# Designing a minibinder for bacterial hemerythrin

Target, bacterial hemerythrin: MALVAWSEKLSVGIRSIDDQHKKLVTLVNQLHDGMIAGKGKEVVGPVLKGLIDYTATHFKFEEDLFARTGYGDAAAHKKEHEDLVRRVKEIQQVYDQKGPSVLTIQVMNFLKDWLTSHILGSDQKYAPHLKSKGVN

Starting binder: QEEELFPYSEAALRAYIREEILAFRETIKHVRPENQRIFRRRFRRIIRAYRNGEISHREAARRLNRLNDDLFDTVVREMQ

This is the structural model for those sequences.
């Protein structure tokens, strides 16, 4: 059974955004399954790669929408993205220098924090604005 | 809210605790000796409380997770 099941609670009510957020849920579940099986070291590299690719694509997608629609809190939201990117870069540096065995917990913590703080928090705040501008 | 998003079973919590312990044992090697002493003391305190039944599986996992998070930050700081 997956650790995180996609549900209406996670939705921001915008299909294009929700589809991207589902990719993050997939990464959480992949790492969880690996940790439960005692294979965290084997799974964390691919998960980190997926996370790096996701941040590069997803944050730009949101920031372009904010610019196009005039979202009032775009600067604050972009600051959160910058903090998340900084943390990912720190994790990647340790991975590159110390190997995967020191990172499984940190990648899981980062993914969980992203879901709870960013997706359930800050991303919910922009939904009424984007919907009012016809983004779906 | 967090417990609803991450509904760990008891079996999953035990597996998570094992992963946290393994992570600690590998990560501690990467900090300076004075910090190793500090973090090993915190680790032993958590493990004693857990083995003695003073804290639950969930609380032990939470404390080990915070310990490893602090330890990771120390690794990053010492690399700079």
């Amino acid at each position: 059974m997956a650790l995180v099941a996609w549900s209406e609670k996670l939705s921001v009510g915008i299909r294009s955004i929700d589809d991207q957020h589902k990719k993050l849920v997939t990464l959480v579940n992949q790492l969880h399954d690996g940790m439960i099986a005692g294979k965290g070291k084997e799974v964390v590299g691919p998960v980190l790669k997926g996370l790096i690719d996701y941040t590069a694509t997803h944050f730009k997608f949101e920031e372009d929408l904010f610019a196009r629609t005039g979202y009032g809190d775009a600067a604050a939201h972009k600051k959160e993205h910058e903090d998340l990117v900084r943390r990912v870069k720190e994790i990647q540096q340790v991975y590159d220098q110390k190997g995967p065995s020191v990172l499984t917990i940190q990648v899981m913590n980062f993914l969980k924090d992203w879901l709870t703080s960013h997706i359930l928090g800050s991303d919910q705040k922009y939904a009424p604005h984007l919907k009012s501008k016809g983004v779906n | 809210q967090e417990e609803e998003l991450f509904p760990y079973s008891e079996a999953a919590l035990r597996a998570y605790i094992r992963e946290e312990i393994l992570a600690f044992r590998e990560t501690i090697k990467h900090v300076r000796p004075e910090n190793q002493r500090i973090f090993r003391r915190r680790f032993r305190r958590i493990i004693r409380a857990y083995r003695n039944g003073e804290i639950s599986h969930r609380e032990a996992a939470r404390r080990l997770n915070r310990l490893n998070d602090d330890l990771f930050d120390t690794v990053v700081r010492e690399m700079q």

All structures, and every verdict on whether a change helped, hurt or preserved binding, were computed rather than measured.

## Helices 1 and 3 of the binder

The first design, A15V+Y16E, left predicted binding about the same. In binder helix 1, A15 had rested against target I36 and Y16 against target M35. The valine only grazed I36, and the glutamate only grazed target K112. Binder Y8 lost its contacts, but binder E2 reached target T116 and binder L5 met target V4 and L115, which may have compensated. The starting binder remained the current lead.

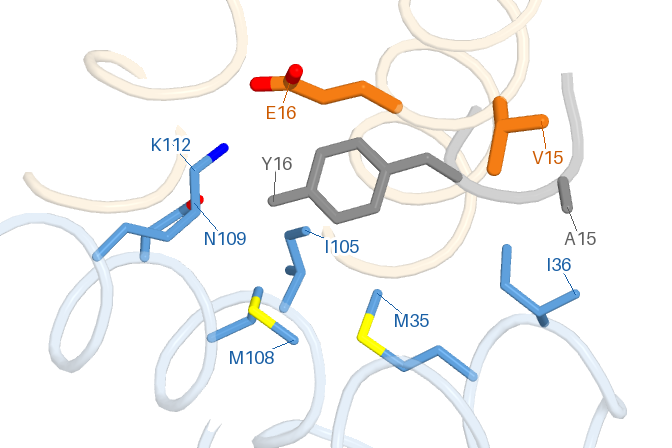
Y16E and A15V near target M35, I36 and K112, with old side chains in gray, new ones in orange and target residues in blue. Throughout, dashed lines are the polar contacts of just the one model drawn; only those that persist from model to model count as bonds in the text.

D73G+M79F was predicted to weaken binding greatly and was dropped. In helix 3, D73 had formed a salt bridge with target R87, while M79 lay against target Q93, V94, Q97 and K98. The new binder could not be placed reliably on the target. Glycine may have destabilized the helix, or the rigid ring may have fitted poorly where flexible methionine had been.

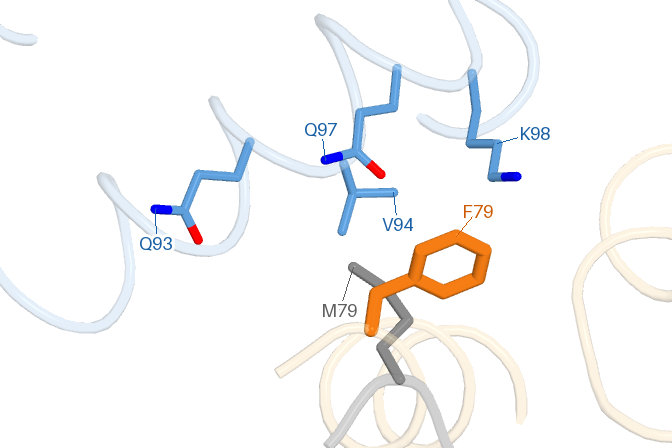
M79F beside target Q93, V94, Q97 and K98.

With I17V+E20L, the modelled interaction was essentially unchanged, and the current lead stood. Binder position 17 made no lasting contact with either side chain, and leucine at 20 touched target I105 as glutamate had. Binder D69 traded its salt bridge with target R87 for hydrogen bonds to Q106 and N109. A more hydrophobic neighbor for I105 was apparently not enough.

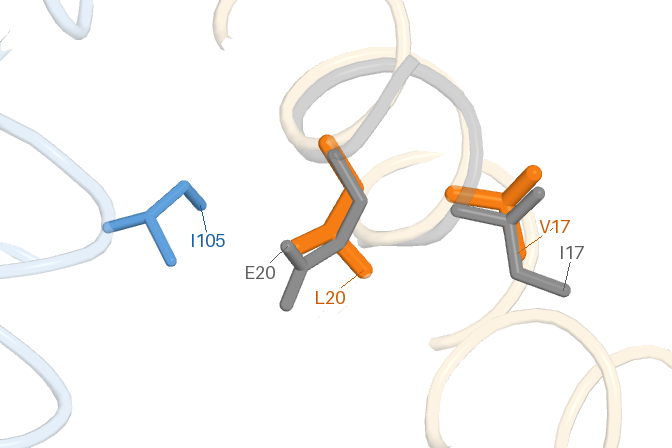
E20L and I17V with target I105.

## Around target H32 and Q106

A12E+F72Y was expected to enhance affinity and became the current lead. A12 had scarcely reached target H32 and I36, whereas the longer glutamate lay against both and hydrogen-bonded to H32. Tyrosine at 72 kept the ring's contacts with target V94, L103 and Q106, gave up R87 and I91, and hydrogen-bonded to E90. Binder D69 and D73 lost their salt bridges to target R87, while binder A23, H30 and V75 gained contacts. Either change could have supplied the benefit.

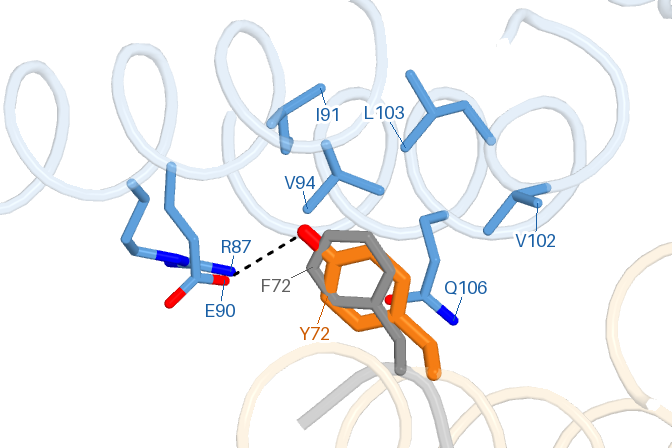
F72Y among target R87, E90, V94, L103 and Q106.

E26D made little difference to predicted binding and was not kept. The shorter acid in helix 1 still touched target S101 and added a salt bridge to target K41. Exposed charge pairs often yield little, because water already solvates both partners well, and that may have applied here.

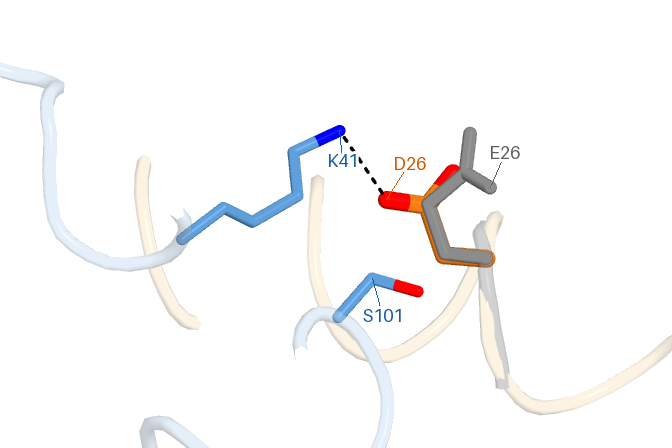
E26D with target K41 and S101.

The modelled interaction got stronger with E12M+D69T, which became the current lead. Methionine gave up the hydrogen bond to target H32 but stayed against H32 and I36, where a long nonpolar chain plausibly cost less to bury than a charge. In helix 3, D69 had hydrogen-bonded to target Q106, and threonine bonded to target N109. Binder L5 also met target L10, although binder Y8, A23 and H30 lost some packing. The effects of the two changes could not be separated.

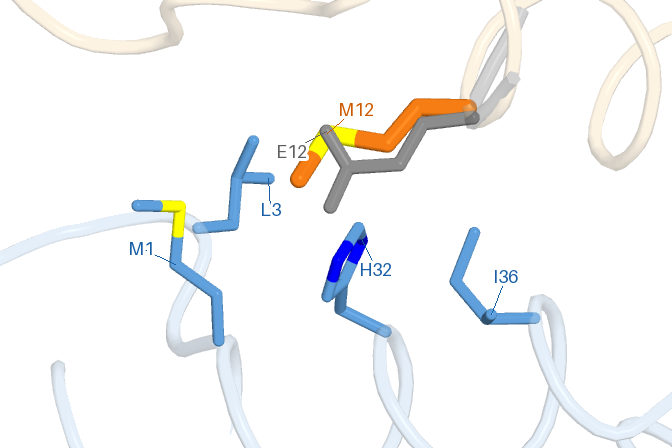
E12M near target M1, L3, H32 and I36.

T69D+Y72F, which restored two starting residues, was expected to reduce affinity and was set aside. Aspartate exchanged the hydrogen bond to target N109 for a salt bridge with R87, phenylalanine again touched target R87 and I91, and binder V75 left target K98. Regaining R87 apparently did not repay the loss of one or both hydroxyl-bearing side chains.

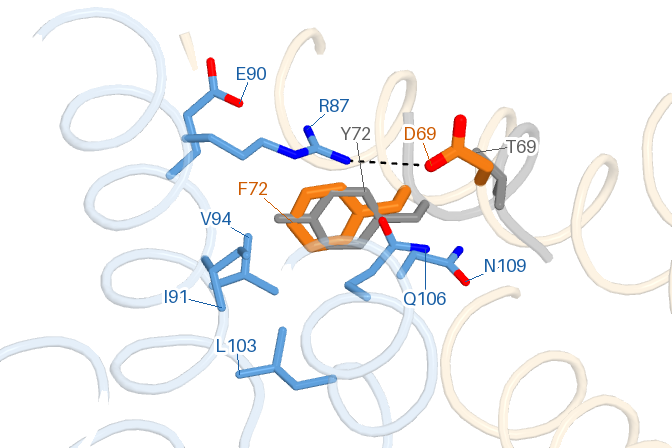
Y72F and T69D with target R87, E90, Q106 and N109.

## Along binder helix 1

Predicted affinity held steady with K29E, which was not carried forward. Neither side chain engaged the target consistently, probably explaining why the charge could be reversed. New contacts elsewhere, including a salt bridge from binder E26 to target K41, brought no evident gain.

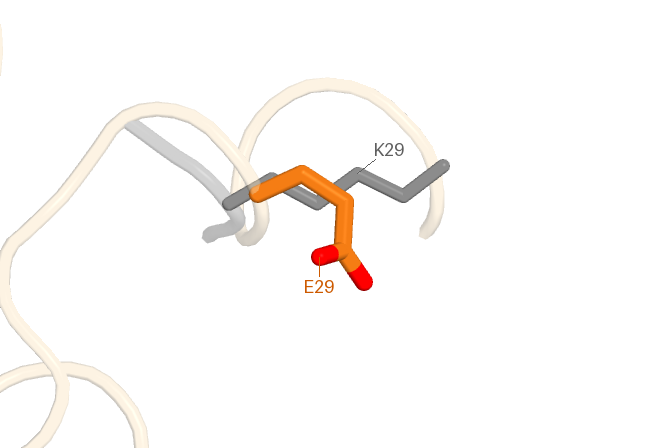
K29E, with no target residue close enough to be drawn.

Y16F+E26K made the modelled interaction much weaker and was discarded. In the current lead, Y16 hydrogen-bonded to target H32 and nestled against H32, M35 and I36. Phenylalanine retained only M35, and binder M12 also lost H32 and I36. Lysine at 26 still touched target S101. The missing hydroxyl may have loosened this whole patch, although a positive charge near target K41 could also have contributed.

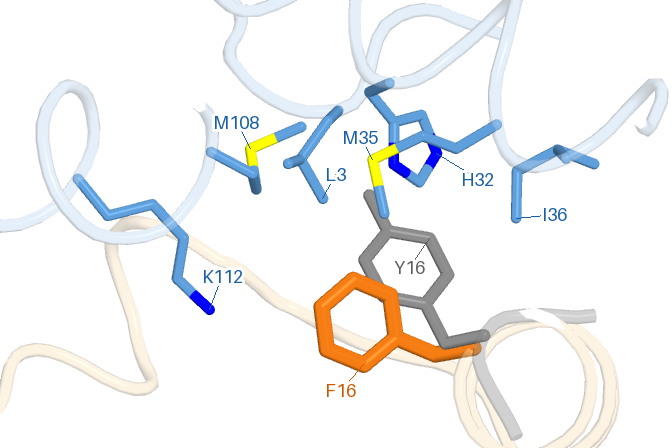
Y16F beside target H32, M35 and I36.

E20Y was predicted to strengthen binding and became the current lead. Tyrosine lay against target I105, as glutamate had, but its neighbors gained contacts: binder E19 with target G38, binder A23 with target I105, and binder T27 with target V102. In helix 3, N68 lost a backbone hydrogen bond with target Q106, and V76 left target E90. Since leucine had brought no gain in an earlier pair, the broad ring may have seated helix 1 in a way that hydrophobicity alone could not.

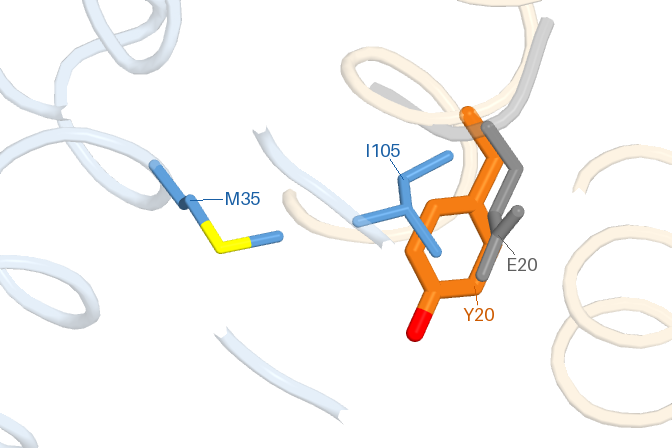
E20Y with target M35 and I105.

A15L+N65T was expected to reduce affinity, so neither change was kept. Leucine touched target I36 just as alanine had, but binder M12 lost that contact, perhaps through crowding. In helix 3, N65 had hydrogen-bonded to target N109, whereas threonine merely brushed I105 and N109. Binder T69 lost its bond to N109 too, so either site could have explained the result.

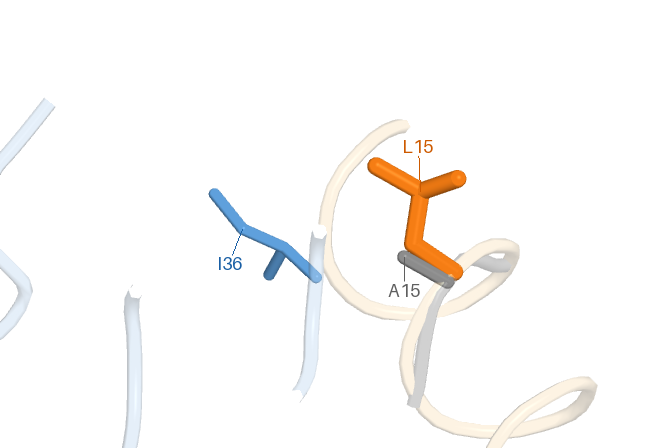
A15L next to target I36.

R18I left the modelled interaction about as strong as before, and the current lead was retained. Arginine had only skimmed target I36, and isoleucine found no regular partner. Contacts shifted elsewhere, but binder position 18 itself seemed peripheral.

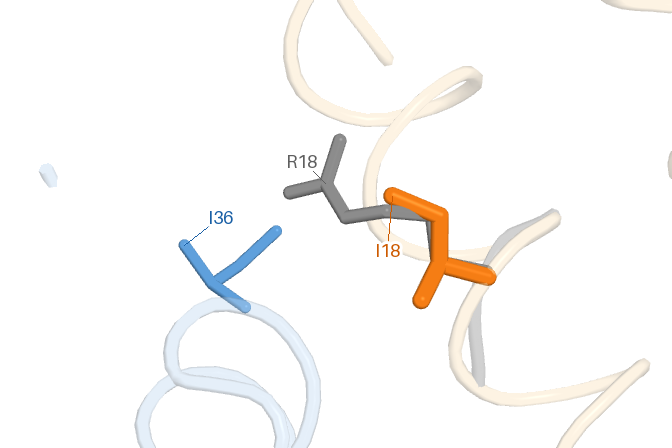
R18I near target I36.

## Binder positions 20 and 72

Y20Q+Y72F was predicted to weaken binding sharply and was rejected. Glutamine still reached target I105, but binder E19 lost the contact with target G38 that had arrived with Y20. Phenylalanine at 72 left target V102 and picked up R87 and I91. A restored salt bridge between binder D73 and target R87 did not rescue the design.

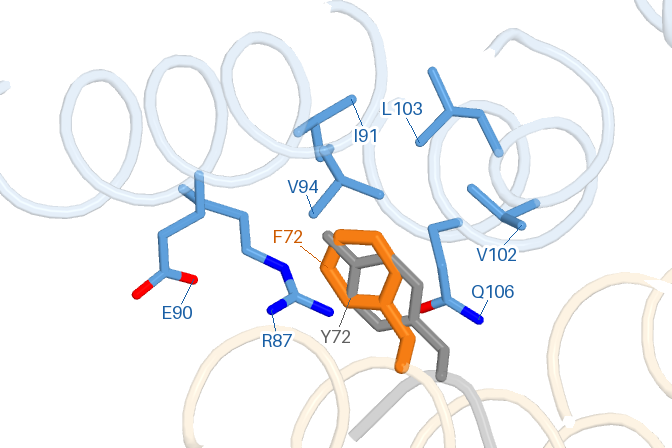
Y72F among target R87, I91, V94, V102 and L103.

Y72F alone also made the modelled interaction weaker, though less severely, and was not adopted. The ring again exchanged target V102 for R87 and I91. This isolated the value of the tyrosine hydroxyl and suggested that Y20Q had added to the previous loss. Because the hydrogen bond from Y72 to target E90 appeared in only some designs, the hydroxyl may have mattered more for positioning the ring than for any single bond.

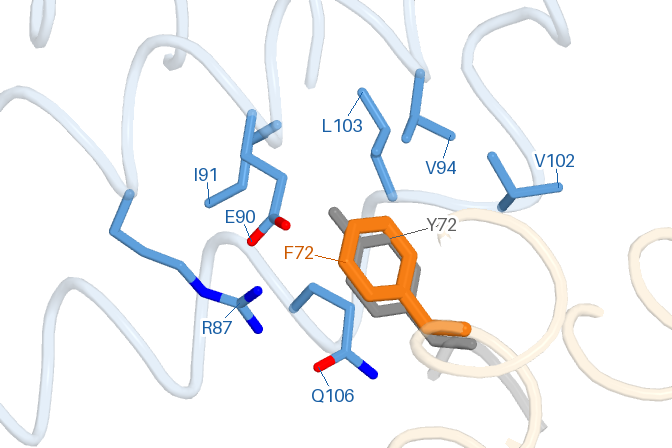
Y72F with target R87, E90, I91, V102 and Q106.

## The binder's N-terminal loop and adjoining helix

Y8E+E19N was expected to reduce affinity and was dropped. In the loop, Y8 had leaned on target L3 and hydrogen-bonded to K112, which glutamate hardly reached despite its complementary charge. E19 had touched target M35 and G38 and bonded to the backbone of G40, while the shorter asparagine engaged only M35, including its backbone. Binder M12 and A15 both lost target I36, and M12 lost H32, suggesting that the disturbance spread along helix 1.

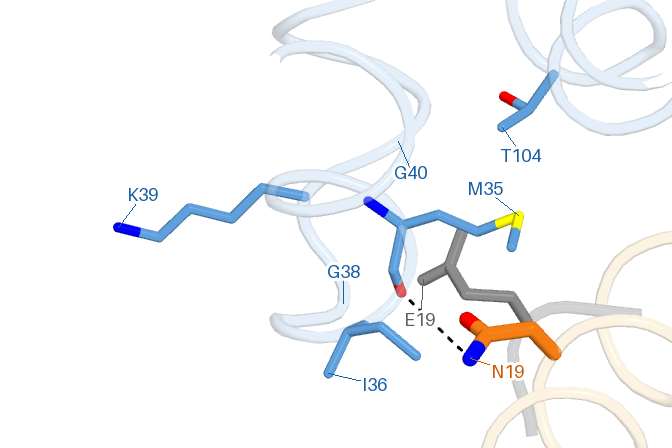
E19N near target M35, G38 and G40.

With Y8K+Y16I, the modelled interaction got weaker, leaving the current lead in place. Lysine preserved the contact with target L3 but put a positive charge close to target K112. Isoleucine kept target M35 and I36 while losing both the packing and the hydrogen bond with H32. Charge repulsion and the loss of H32 were both plausible causes.

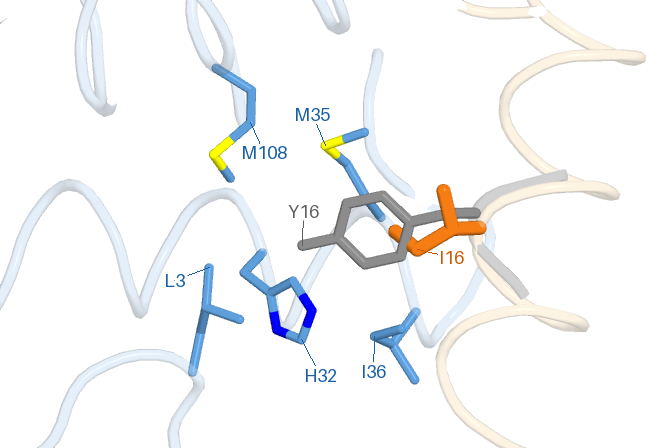
Y16I beside target H32, M35 and I36.

Y8S+M12Y was predicted to weaken binding and was not retained. Serine, probably too short, held neither target L3 nor K112. Tyrosine at 12 still covered target H32 and I36 but lacked methionine's contact with target M1. Losing Y8 offered the simplest explanation, although a cost from the bulkier residue at 12 could not be excluded.

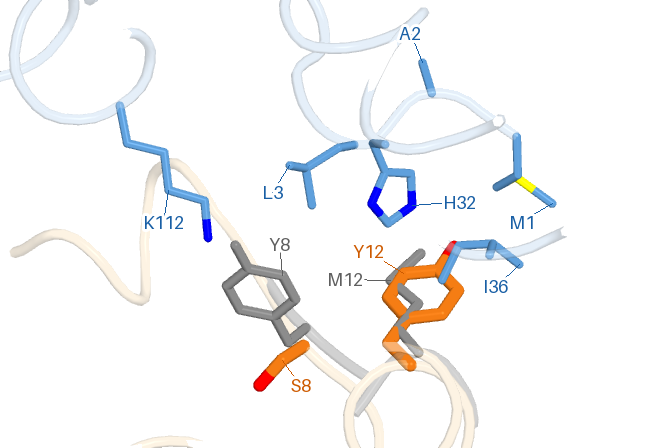
M12Y and Y8S with target M1, L3, H32, I36 and K112.

## Around target G40 and V102

E19Q+Y72F was expected to reduce affinity and was passed over. Glutamine reproduced the glutamate's contacts with target M35, G38 and the G40 backbone, while phenylalanine again swapped target V102 for R87 and I91. The outcome resembled that of Y72F alone, suggesting that binder position 19 depended more on reach and hydrogen bonding than on charge.

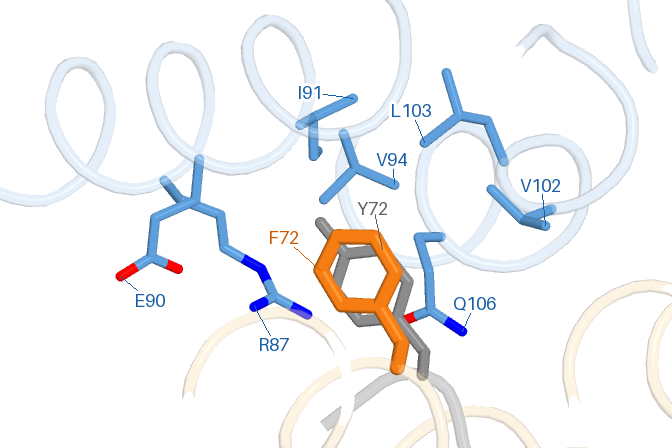
Y72F near target R87, I91, V94 and V102.

Y72R made the modelled interaction weaker and was not kept. Arginine retained target Q106 but lost V94, V102 and L103, and binder T69 lost a hydrogen bond to Q106. A flexible, charged side chain was probably a poor replacement for a ring on this nonpolar surface.

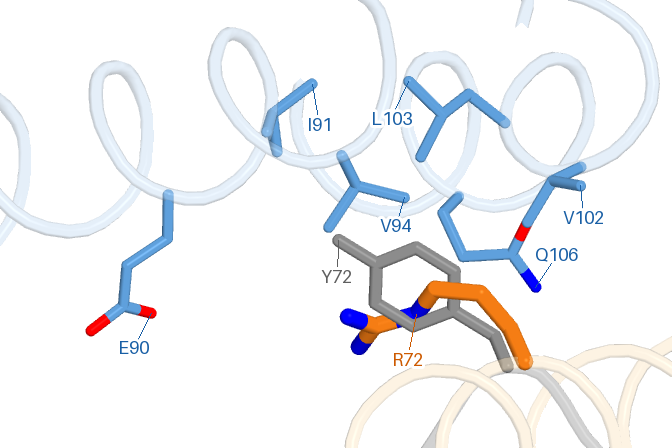
Y72R among target E90, V94, V102, L103 and Q106.

## The whole interface

The best design overall was the one produced by E20Y. It carried A12M+E20Y+D69T+F72Y relative to the start and was predicted to bind far more strongly, with a confidently modelled interface.

Final binder: QEEELFPYSEAMLRAYIREYILAFRETIKHVRPENQRIFRRRFRRIIRAYRNGEISHREAARRLNRLNTDLYDTVVREMQ

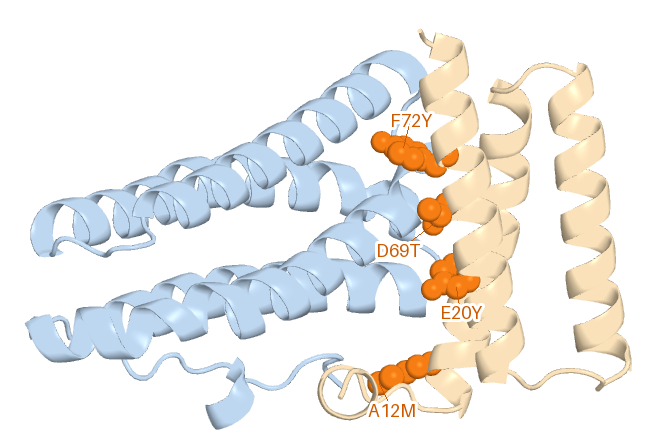
The final complex, with the target in pale blue, the binder in pale orange and side chains that differ from the start as orange spheres.

The predictions favored tyrosines on the target's nonpolar patches. The clearest cases, each isolated by a single change, were binder Y20 against target I105 and binder Y72 against target V94, V102, L103 and Q106. Paired changes supported, less directly, binder Y8 at target L3 and K112, and binder Y16 with a flexible, nonpolar M12 around target H32 and I36. Binder F6, which was never varied, covered target L3, V4, K112, L115 and T116.

Among polar contacts, the predictions favored binder N65 and T69 as neutral hydrogen-bonding partners for target N109, and a side chain at 19 long enough to reach the backbone of target G40. Binder positions 18 and 29 tolerated the changes tried, and salt bridges to target K41 or R87 showed no clear benefit. The predictions argued against phenylalanine or arginine at 72 and, with the caution owed to paired changes, against small or charged residues at 8, glutamine at 20, Y16F+E26K and D73G+M79F.